Supplementary Note: Sequential Mutation of a Nanobody Modeled on an Hpt Domain-Containing Protein

The target is an Hpt domain-containing protein from Lachnospiraceae; its sequence, possibly one domain of the full protein, is MTEEMKRELEQAGIRTEQALERFMGNEMLLERFLKKFLDDPNYGKLMKAMEEGDPKRAFEAAHTLKGVAGNLSMEPLMDAAGRITEALRKDRWEEAEALKPRIRAVYEETAGALKRIF
The starting binder is a nanobody, numbered, like the target, sequentially along the chain shown: QVQLVESGGGLVQAGGSLRLSCAASGRTSSIFLMGWFRQAPGKEREIVGAIMWNNGLTYYADSVRGRVTISRDYAQNTVYLQMNSLKPEDTAVYYCAALSLDKPGATLKAGSYAYWGQGTQVTVSS

Folding the sequences together gives this model.
């Protein structure tokens, strides 16, 4: 992993030093997990569940997306998904709906950076 | 909670093969990684490999790379460890473990895994 790649990941909110620690310093393994995140279905599942008005599926997708983001040190995405998760846990659907623009922006920034790098 | 049950251990001659199974039940949607660990007598527990629960991405430790394969049966929530070309050094208790989505941690360290099976003995004789 180059210094330029690390800088670009950091600009997108991915904590590369922390992520490397989670992977025991294995840069190639971290890169494989980050690239594979582009295939993670949970953002799409979340958006679809919210469009269909299905709080149970929205909660499951948001909670899973939060956990995946957390394990990859994607802090803004983990935070955005976490806020939706908590709103849905408390049955506050309108609060969760109001959070959609934020998670969309954060996801697009995170995924955009990964697409440029990988 | 997640429950894990290993099977498939036993005695095998050097150069032989074994397939271990790990059946997962309970709240399996909370799993991020399934890991296979082993502990030889007098040694610390070490990772053998791992598979990402949702997408099948695999990792293998250098000591076993090229000799093992991890795969998943999605219909049965079961993960397999196929071991080939076994050596006496592979003698150990083998454990499956699950890293939870709820508690991010070091993906290759046993201490980060929240759920563990009982272990299954693999003995490789000369």
């Amino acid at each position: 992993m180059t210094e330029e790649m690390k800088r670009e990941l950091e600009q997108a909110g991915i904590r590369t030093e922390q992520a490397l620690e989670r992977f025991m310093g294995n840069e190639m393994l971290l890169e494989r997990f980050l690239k594979k995140f582009l295939d993670d279905p949970n953002y799409g599942k979340l958006m679809k569940a919210m469009e269909e008005g299905d709080p149970k599926r929205a909660f499951e997708a948001a909670h899973t997306l939060k956990g995946v983001a957390g394990n990859l040190s994607m802090e803004p995405l983990m935070d955005a998904a976490g806020r939706i998760t908590e709103a849905l846990r408390k049955d506050r659907w309108e609060e969760a709906e109001a959070l959609k623009p934020r998670i969309r922006a954060v996801y697009e920034e995170t995924a955009g950076a990964l697409k440029r790098i990988f | 909670q997640v429950q894990l049950v290993e099977s498939g251990g036993g005695l095998v001659q050097a150069g032989g093969s074994l397939r271990l199974s790990c059946a997962a039940s309970g709240r399996t949607s909370s799993i991020f990684l399934m890991g296979w660990f082993r502990q030889a007598p007098g040694k610390e527990r070490e990772i053998v490999g791992a598979i990402m629960w949702n997408n099948g991405l695999t990792y293998y430790a250098d000591s076993v790379r090229g000799r093992v394969t991890i795969s998943r049966d999605y219909a049965q929530n079961t993960v397999y460890l196929q071991m080939n070309s076994l050596k006496p050094e592979d003698t150990a208790v083998y454990y499956c473990a699950a890293l939870s989505l709820d508690k991010p941690g070091a993906t290759l360290k046993a201490g980060s895994y929240a759920y563990w099976g009982q272990g299954t003995q693999v003995t490789v004789s000369s």
Every structure and every binding outcome below is computed by structure prediction; none has been measured.

Round 1. The L101→W variant is predicted to bind the target far worse, so the starting design remains the template. L101 sits in CDR3, where its side chain lies against the target's T64, G67 and V68. With tryptophan there, the model no longer settles on a reliable placement, and no contacts can be read for W101. A plausible reason is size: the bulky aromatic ring may not fit where leucine does.

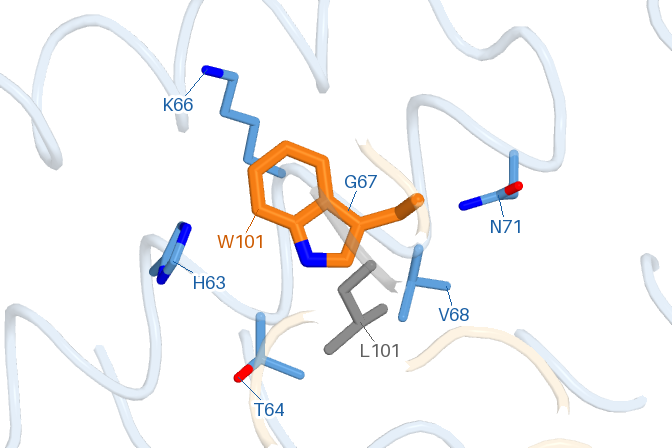
Close-up of L101→W near the target's T64, G67, V68 and N71, with the old side chain in gray, the new one in orange and the target's residues in blue. These views use one predicted model apiece and draw its polar contacts as dashes; the text counts only contacts that most of the models share.

Round 2. The modeled complex suggests that L99→I, versus the template, loosens binding to the target, and the mutation is dropped. L99 is a CDR3 residue at the margin of the interface, making only slight contact with the target's N71. Isoleucine makes the same slight contact. The two side chains are equally greasy and differ only in shape, and the contacts do not explain the loss.

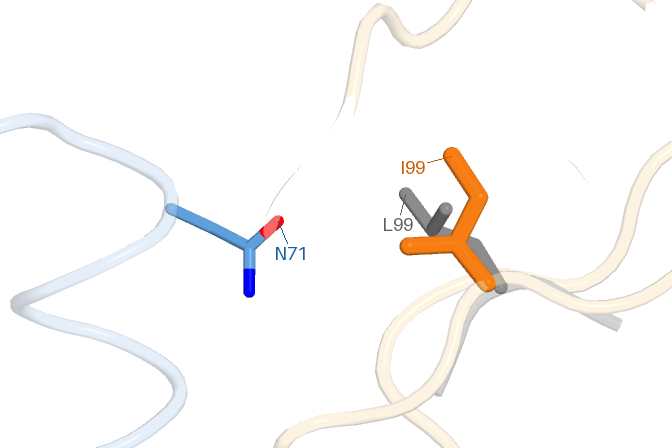
Close-up of L99→I beside the target's N71.

Round 3. R27→W/Y59→G, applied to this binder, yields a looser predicted binder of the target, and the template is unchanged. R27, in CDR1, grazes the target's H63, and W27 has no steady contact at all. Y59, in CDR2, rests against the target's L29, whereas G59 only brushes L29 and F33. The binder also adopts a different pose. Glycine has no side chain with which to replace tyrosine's packing, which may contribute, but the two mutations are not separated here.

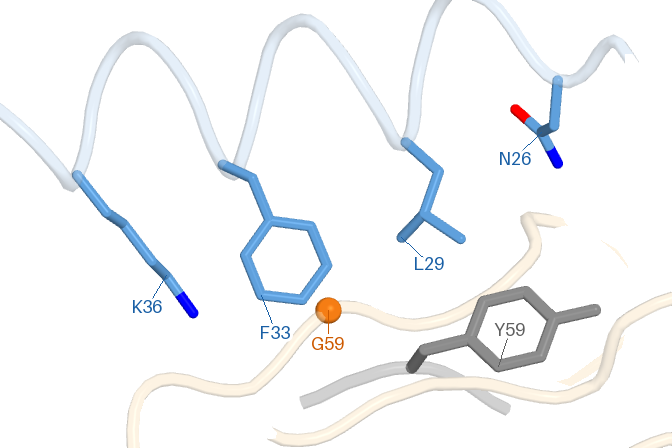
Close-up of Y59→G with the target's N26, L29, F33 and K36.

Round 4. Here the target is bound by the K109→F variant, which is predicted to associate less readily than the template; lysine is kept. K109 is in CDR3, and its side chain lies along the target's M24. Phenylalanine covers the same methionine, so the contact survives while the positive charge is lost. The listed contacts give no clear reason for the decline.

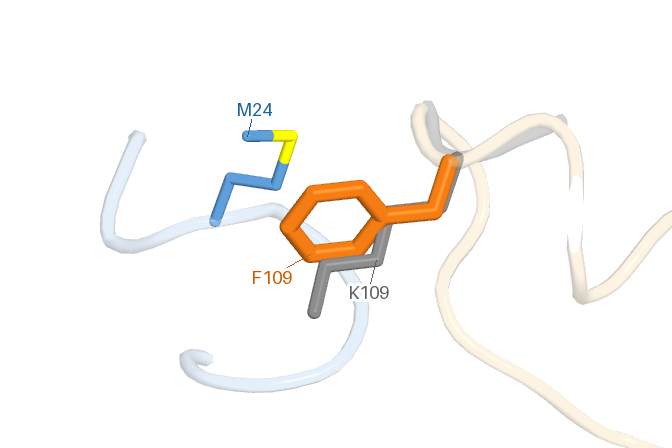
Close-up of K109→F at the target's M24.

Round 5. Note on T107→I: predicted binding goes up, and I107 is carried forward in the template. T107, in CDR3, pairs backbone to backbone with the target's R22, adds a side-chain hydrogen bond to the backbone of R22, and touches F23. Isoleucine cannot make the side-chain bond, but the backbone pairing stays, and I107 now lies against both F23 and F33. The likely gain is greasy surface: a larger hydrocarbon side chain suits two aromatic neighbors.

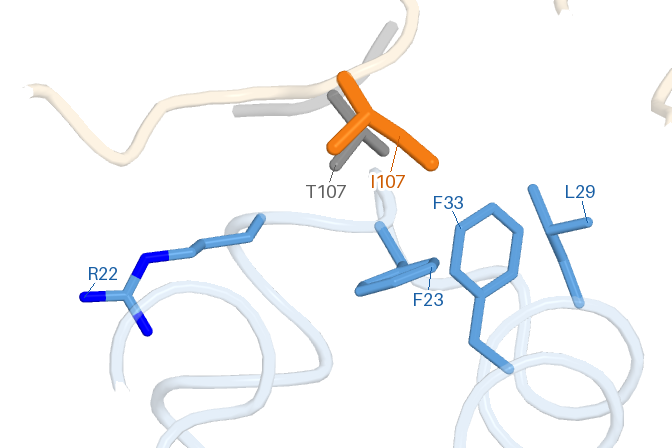
Close-up of T107→I with the target's R22, F23, L29 and F33.

Round 6. Carrying N54→Q/S100→A, the binder is predicted to bind better than the template, and both mutations are kept. N54, in CDR2, hydrogen-bonds to the target's D40; Q54 instead rests against T64. S100, in CDR3, has only marginal contact with the target's N71, and A100 is no different. Elsewhere, the binder's D102 loses its hydrogen bond to the target's H63. With two hydrogen bonds gone, the contacts do not account for the improvement, and the pair cannot be credited to either member.

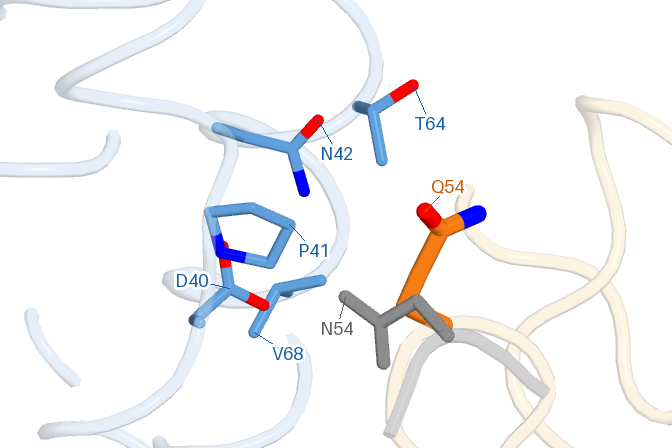
Close-up of N54→Q among the target's D40, P41, N42, T64 and V68.

Round 7. The A106→Y variant is predicted to bind the target about as well, so alanine stays in the template. A106, in CDR3, just reaches the target's R22 and M24. Tyrosine spreads over E21, R22 and M24, a visibly larger contact. The added contact brings no predicted benefit, perhaps because this stretch of the target is largely polar and charged and offers a ring little greasy surface beyond M24.

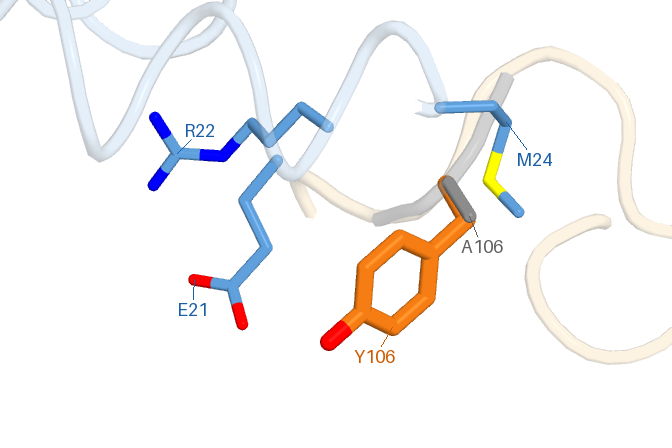
Close-up of A106→Y against the target's E21, R22 and M24.

Round 8. The modeled complex suggests that Q54→I, versus the template, does not change binding to the target appreciably, and glutamine is retained. In CDR2, Q54 rests against the target's T64, while I54 turns to P41. One modest contact is exchanged for another. This edge of the interface appears to accept either a polar or a greasy uncharged side chain of moderate size.

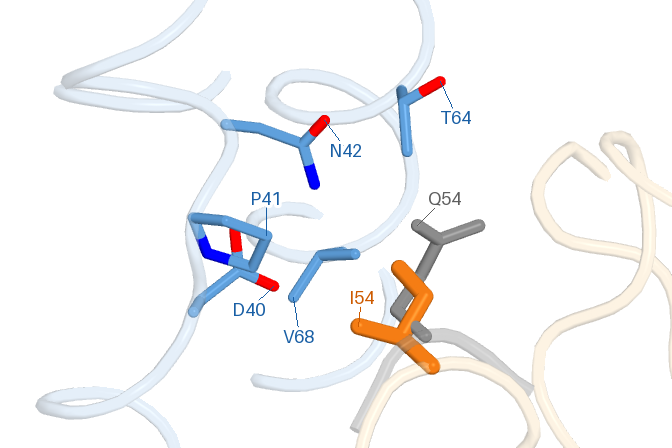
Close-up of Q54→I with the target's D40, P41, N42, T64 and V68.

Round 9. L57→K, applied to this binder, yields a much looser predicted binder of the target, and the template keeps leucine. L57 is a central CDR2 residue lying across the target's R32, F33 and K36. K57 still reaches all three, but it brings a positive charge close to R32, and the neighboring T58 loses its backbone hydrogen bond to that same arginine. Repulsion between like charges is the probable cause.

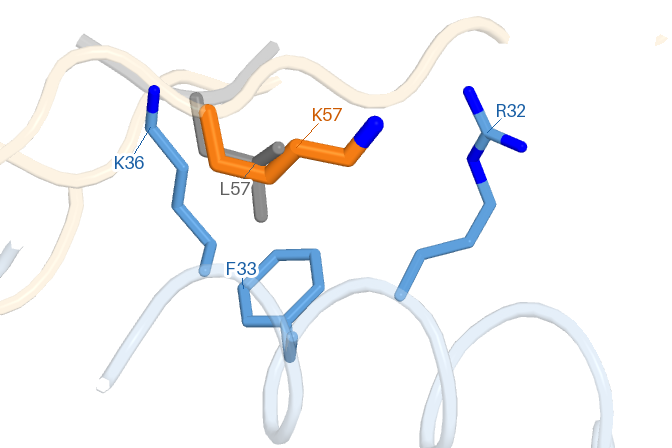
Close-up of L57→K at the target's R32, F33 and K36.

Round 10. Here the target is bound by the L57→V/L101→F variant, which is predicted to associate far less readily than the template; neither mutation is kept. V57 touches R32, F33 and K36 just as L57 does. F101 retains the packing of L101 on T64, G67 and V68, together with its backbone hydrogen bond to N71. The one recorded loss is the contact of the binder's P104 with N71. That seems too little to explain so large a drop, and this pair alone cannot show which mutation matters more.

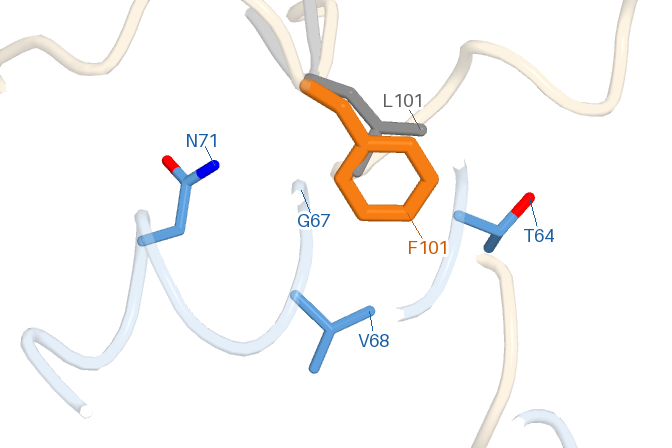
Close-up of L101→F with the target's T64, G67, V68 and N71.

Round 11. Note on F32→H: predicted binding goes down sharply, and phenylalanine remains. F32, in CDR1, lies against the target's F33 and N71. Histidine keeps N71 but gives up F33, while L108 of the binder picks up a contact with the target's L29. The likely cost is the lost pairing of two aromatic, greasy side chains, since histidine's smaller ring is more polar.

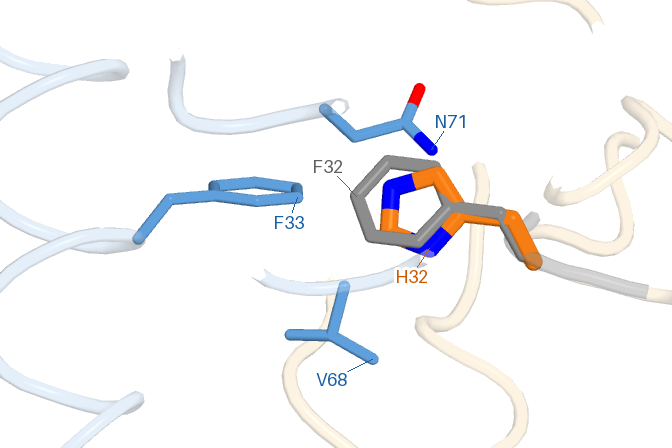
Close-up of F32→H near the target's F33, V68 and N71.

Round 12. Carrying F32→S, the binder is predicted to bind far worse than the template, which again keeps F32. Serine is small and polar; it leaves F33 and hardly meets N71. The damage spreads to CDR3, where L101 loses its packing on V68 and its backbone hydrogen bond to N71. New contacts from A106 to M24 and from I107 to L29 do not compensate. The loss of phenylalanine's broad greasy surface is the simplest explanation.

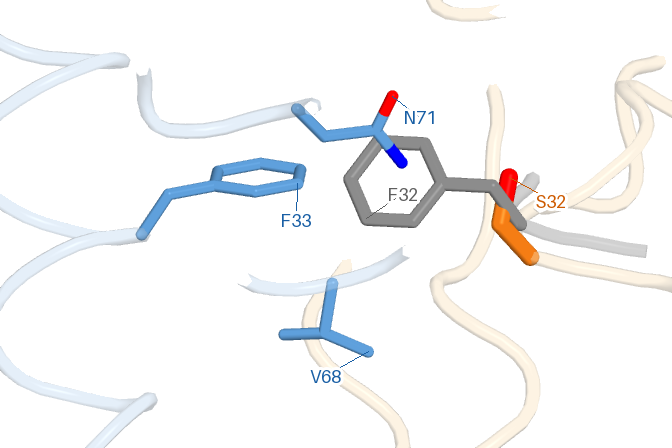
Close-up of F32→S near the target's F33, V68 and N71.

Round 13. The R27→K/L33→I variant is predicted to bind the target worse, and the template stands. Both positions are in CDR1. Residue 27 has no steady contact with the target either as arginine or as lysine, and both keep the positive charge. L33 lies against the target's F33, and so does I33. The contacts are silent on the cause, and the two mutations cannot be told apart.

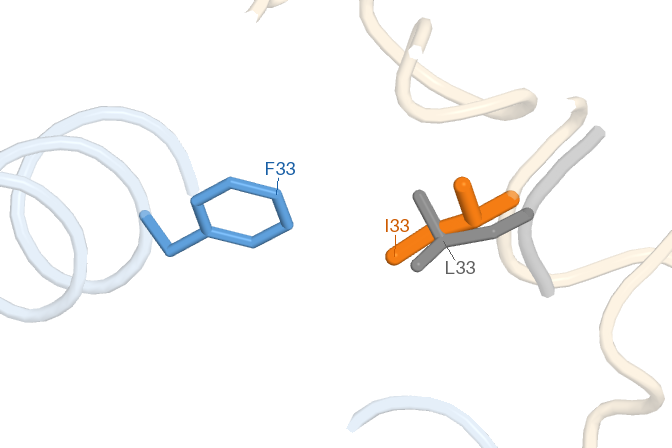
Close-up of L33→I at the target's F33.

Round 14. The modeled complex suggests that L101→F, versus the template, loosens binding to the target greatly, so leucine stays. This is one half of the pair in round 10, now alone. F101 again touches T64, G67 and V68 and keeps its backbone hydrogen bond to N71, so no contact is visibly lost. Strain from fitting a larger ring is a possible reason, in line with the tryptophan result. The substitution is damaging by itself, though this does not clear L57→V.

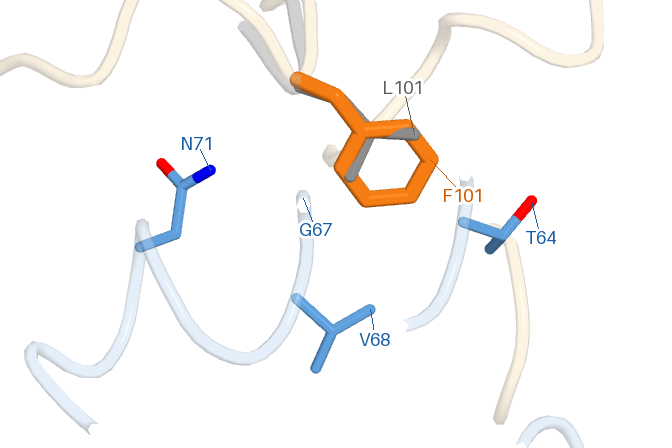
Close-up of L101→F, as a single mutation, with the target's T64, G67, V68 and N71.

Round 15. N55→T, applied to this binder, yields a tighter predicted binder of the target, and T55 joins the template. N55, in CDR2, rests against the target's K36. Threonine keeps that contact and adds one with D40. Its side chain is similar in size but carries a methyl group alongside its hydroxyl, which may let it sit more comfortably against the two charged side chains.

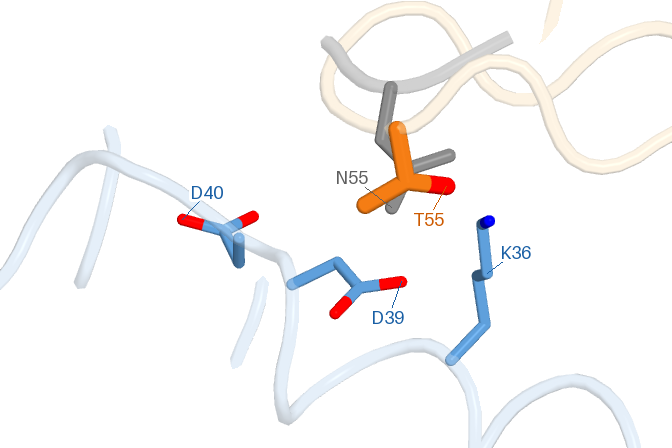
Close-up of N55→T with the target's K36, D39 and D40.

Round 16. Here the target is bound by the L108→R variant, which is predicted to associate far less readily than the template; L108 is kept. In CDR3, L108 packs between the target's M24 and L29. R108 holds M24 but loses L29. Its neighbors shift too: I107 gives up F33 and K109 gives up M24, while Y59 and I107 each gain M24. A charged side chain is a poor match for a greasy patch, which probably underlies the loss.

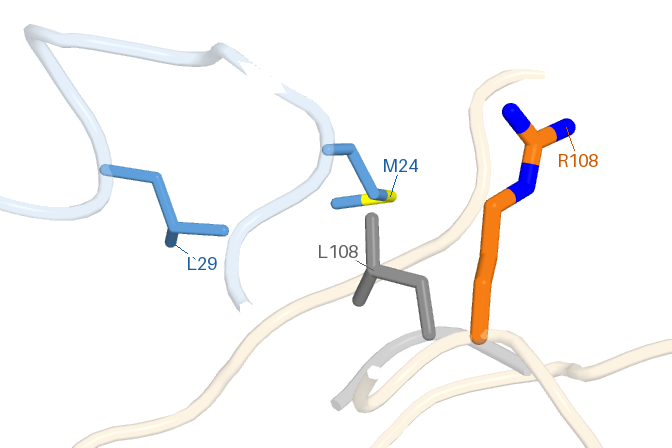
Close-up of L108→R at the target's M24 and L29.

Round 17. Note on L33→Y/I107→T: predicted binding goes down sharply, and the template is unchanged. In the template, L33 rests against the target's F33, and I107 covers F23 and F33 while pairing through its backbone with R22. The model finds no dependable placement for the double variant, so its contacts cannot be compared. T107 undoes the change that helped in round 5, which may account for part of the fall; the share due to Y33 is unknown.

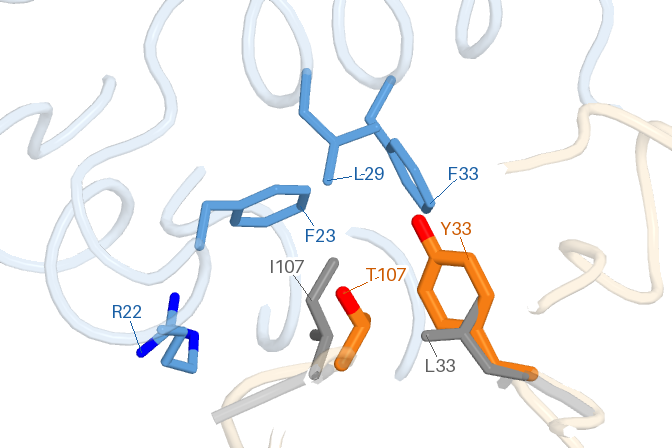
Close-up of I107→T/L33→Y, laid onto the earlier design's pose, with the target's R22, F23, L29 and F33.

Round 18. Carrying Q54→K/L57→Y, the binder is predicted to bind far worse than the template, and both mutations are discarded. In the current template, Q54 hydrogen-bonds to the target's N42 and touches T64; K54 keeps only T64. Y57 still covers R32, F33 and K36, but T58 loses its backbone hydrogen bond to R32. A106 gains a contact with R22. The lost hydrogen bonds may matter, but the two mutations remain entangled.

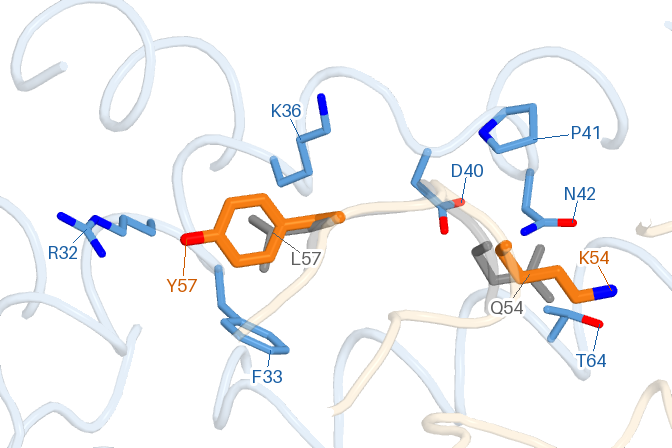
Close-up of L57→Y/Q54→K with the target's R32, F33, K36, D40, P41, N42 and T64.

The best design overall is the template from round 15, which carries N54→Q, N55→T, S100→A and T107→I and is predicted to bind far better than the starting nanobody: QVQLVESGGGLVQAGGSLRLSCAASGRTSSIFLMGWFRQAPGKEREIVGAIMWQTGLTYYADSVRGRVTISRDYAQNTVYLQMNSLKPEDTAVYYCAALALDKPGAILKAGSYAYWGQGTQVTVSS

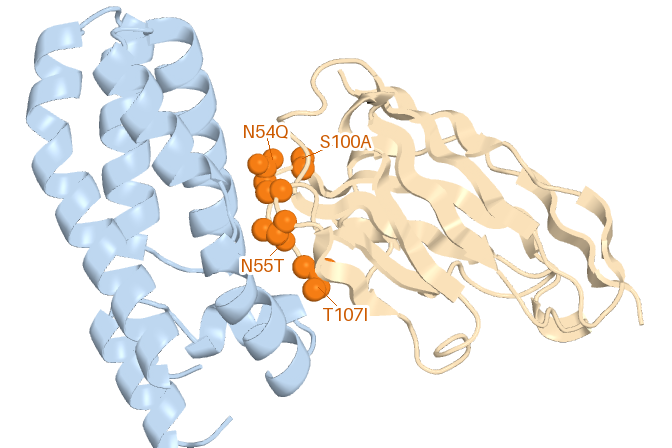
The whole final complex, with the target in pale blue, the binder in pale orange and the side chains that differ from the start as orange spheres.

What the predictions favor for this target is a greasy center with carefully chosen edges. The target's F33 is the hub, met by the binder's F32, L33, M52, L57 and I107. Position 32 calls for a large aromatic, as both histidine and serine are costly. Position 107 favors isoleucine over threonine, with its backbone pairing to R22 preserved. Position 101 wants leucine and tolerates neither larger aromatic tried, even when the contacts look intact. Position 108 needs a greasy side chain for M24 and L29, not arginine.

At position 57, leucine is the safe choice. Lysine is clearly harmful beside R32, while valine and tyrosine appear only in losing pairs. Leucine at 33 and tyrosine at 59 also look worth keeping, though their replacements were never tested alone. Around the edge, threonine at 55 suits K36 and D40, and position 54 accepts glutamine or isoleucine about equally; lysine there is doubtful. K109 and L99 are better left alone, for reasons the contacts do not show. The main things to avoid are added positive charge near R32, polar replacements in the greasy center, and the assumption that more contact means tighter binding: tyrosine at 106 gains contact without any predicted benefit.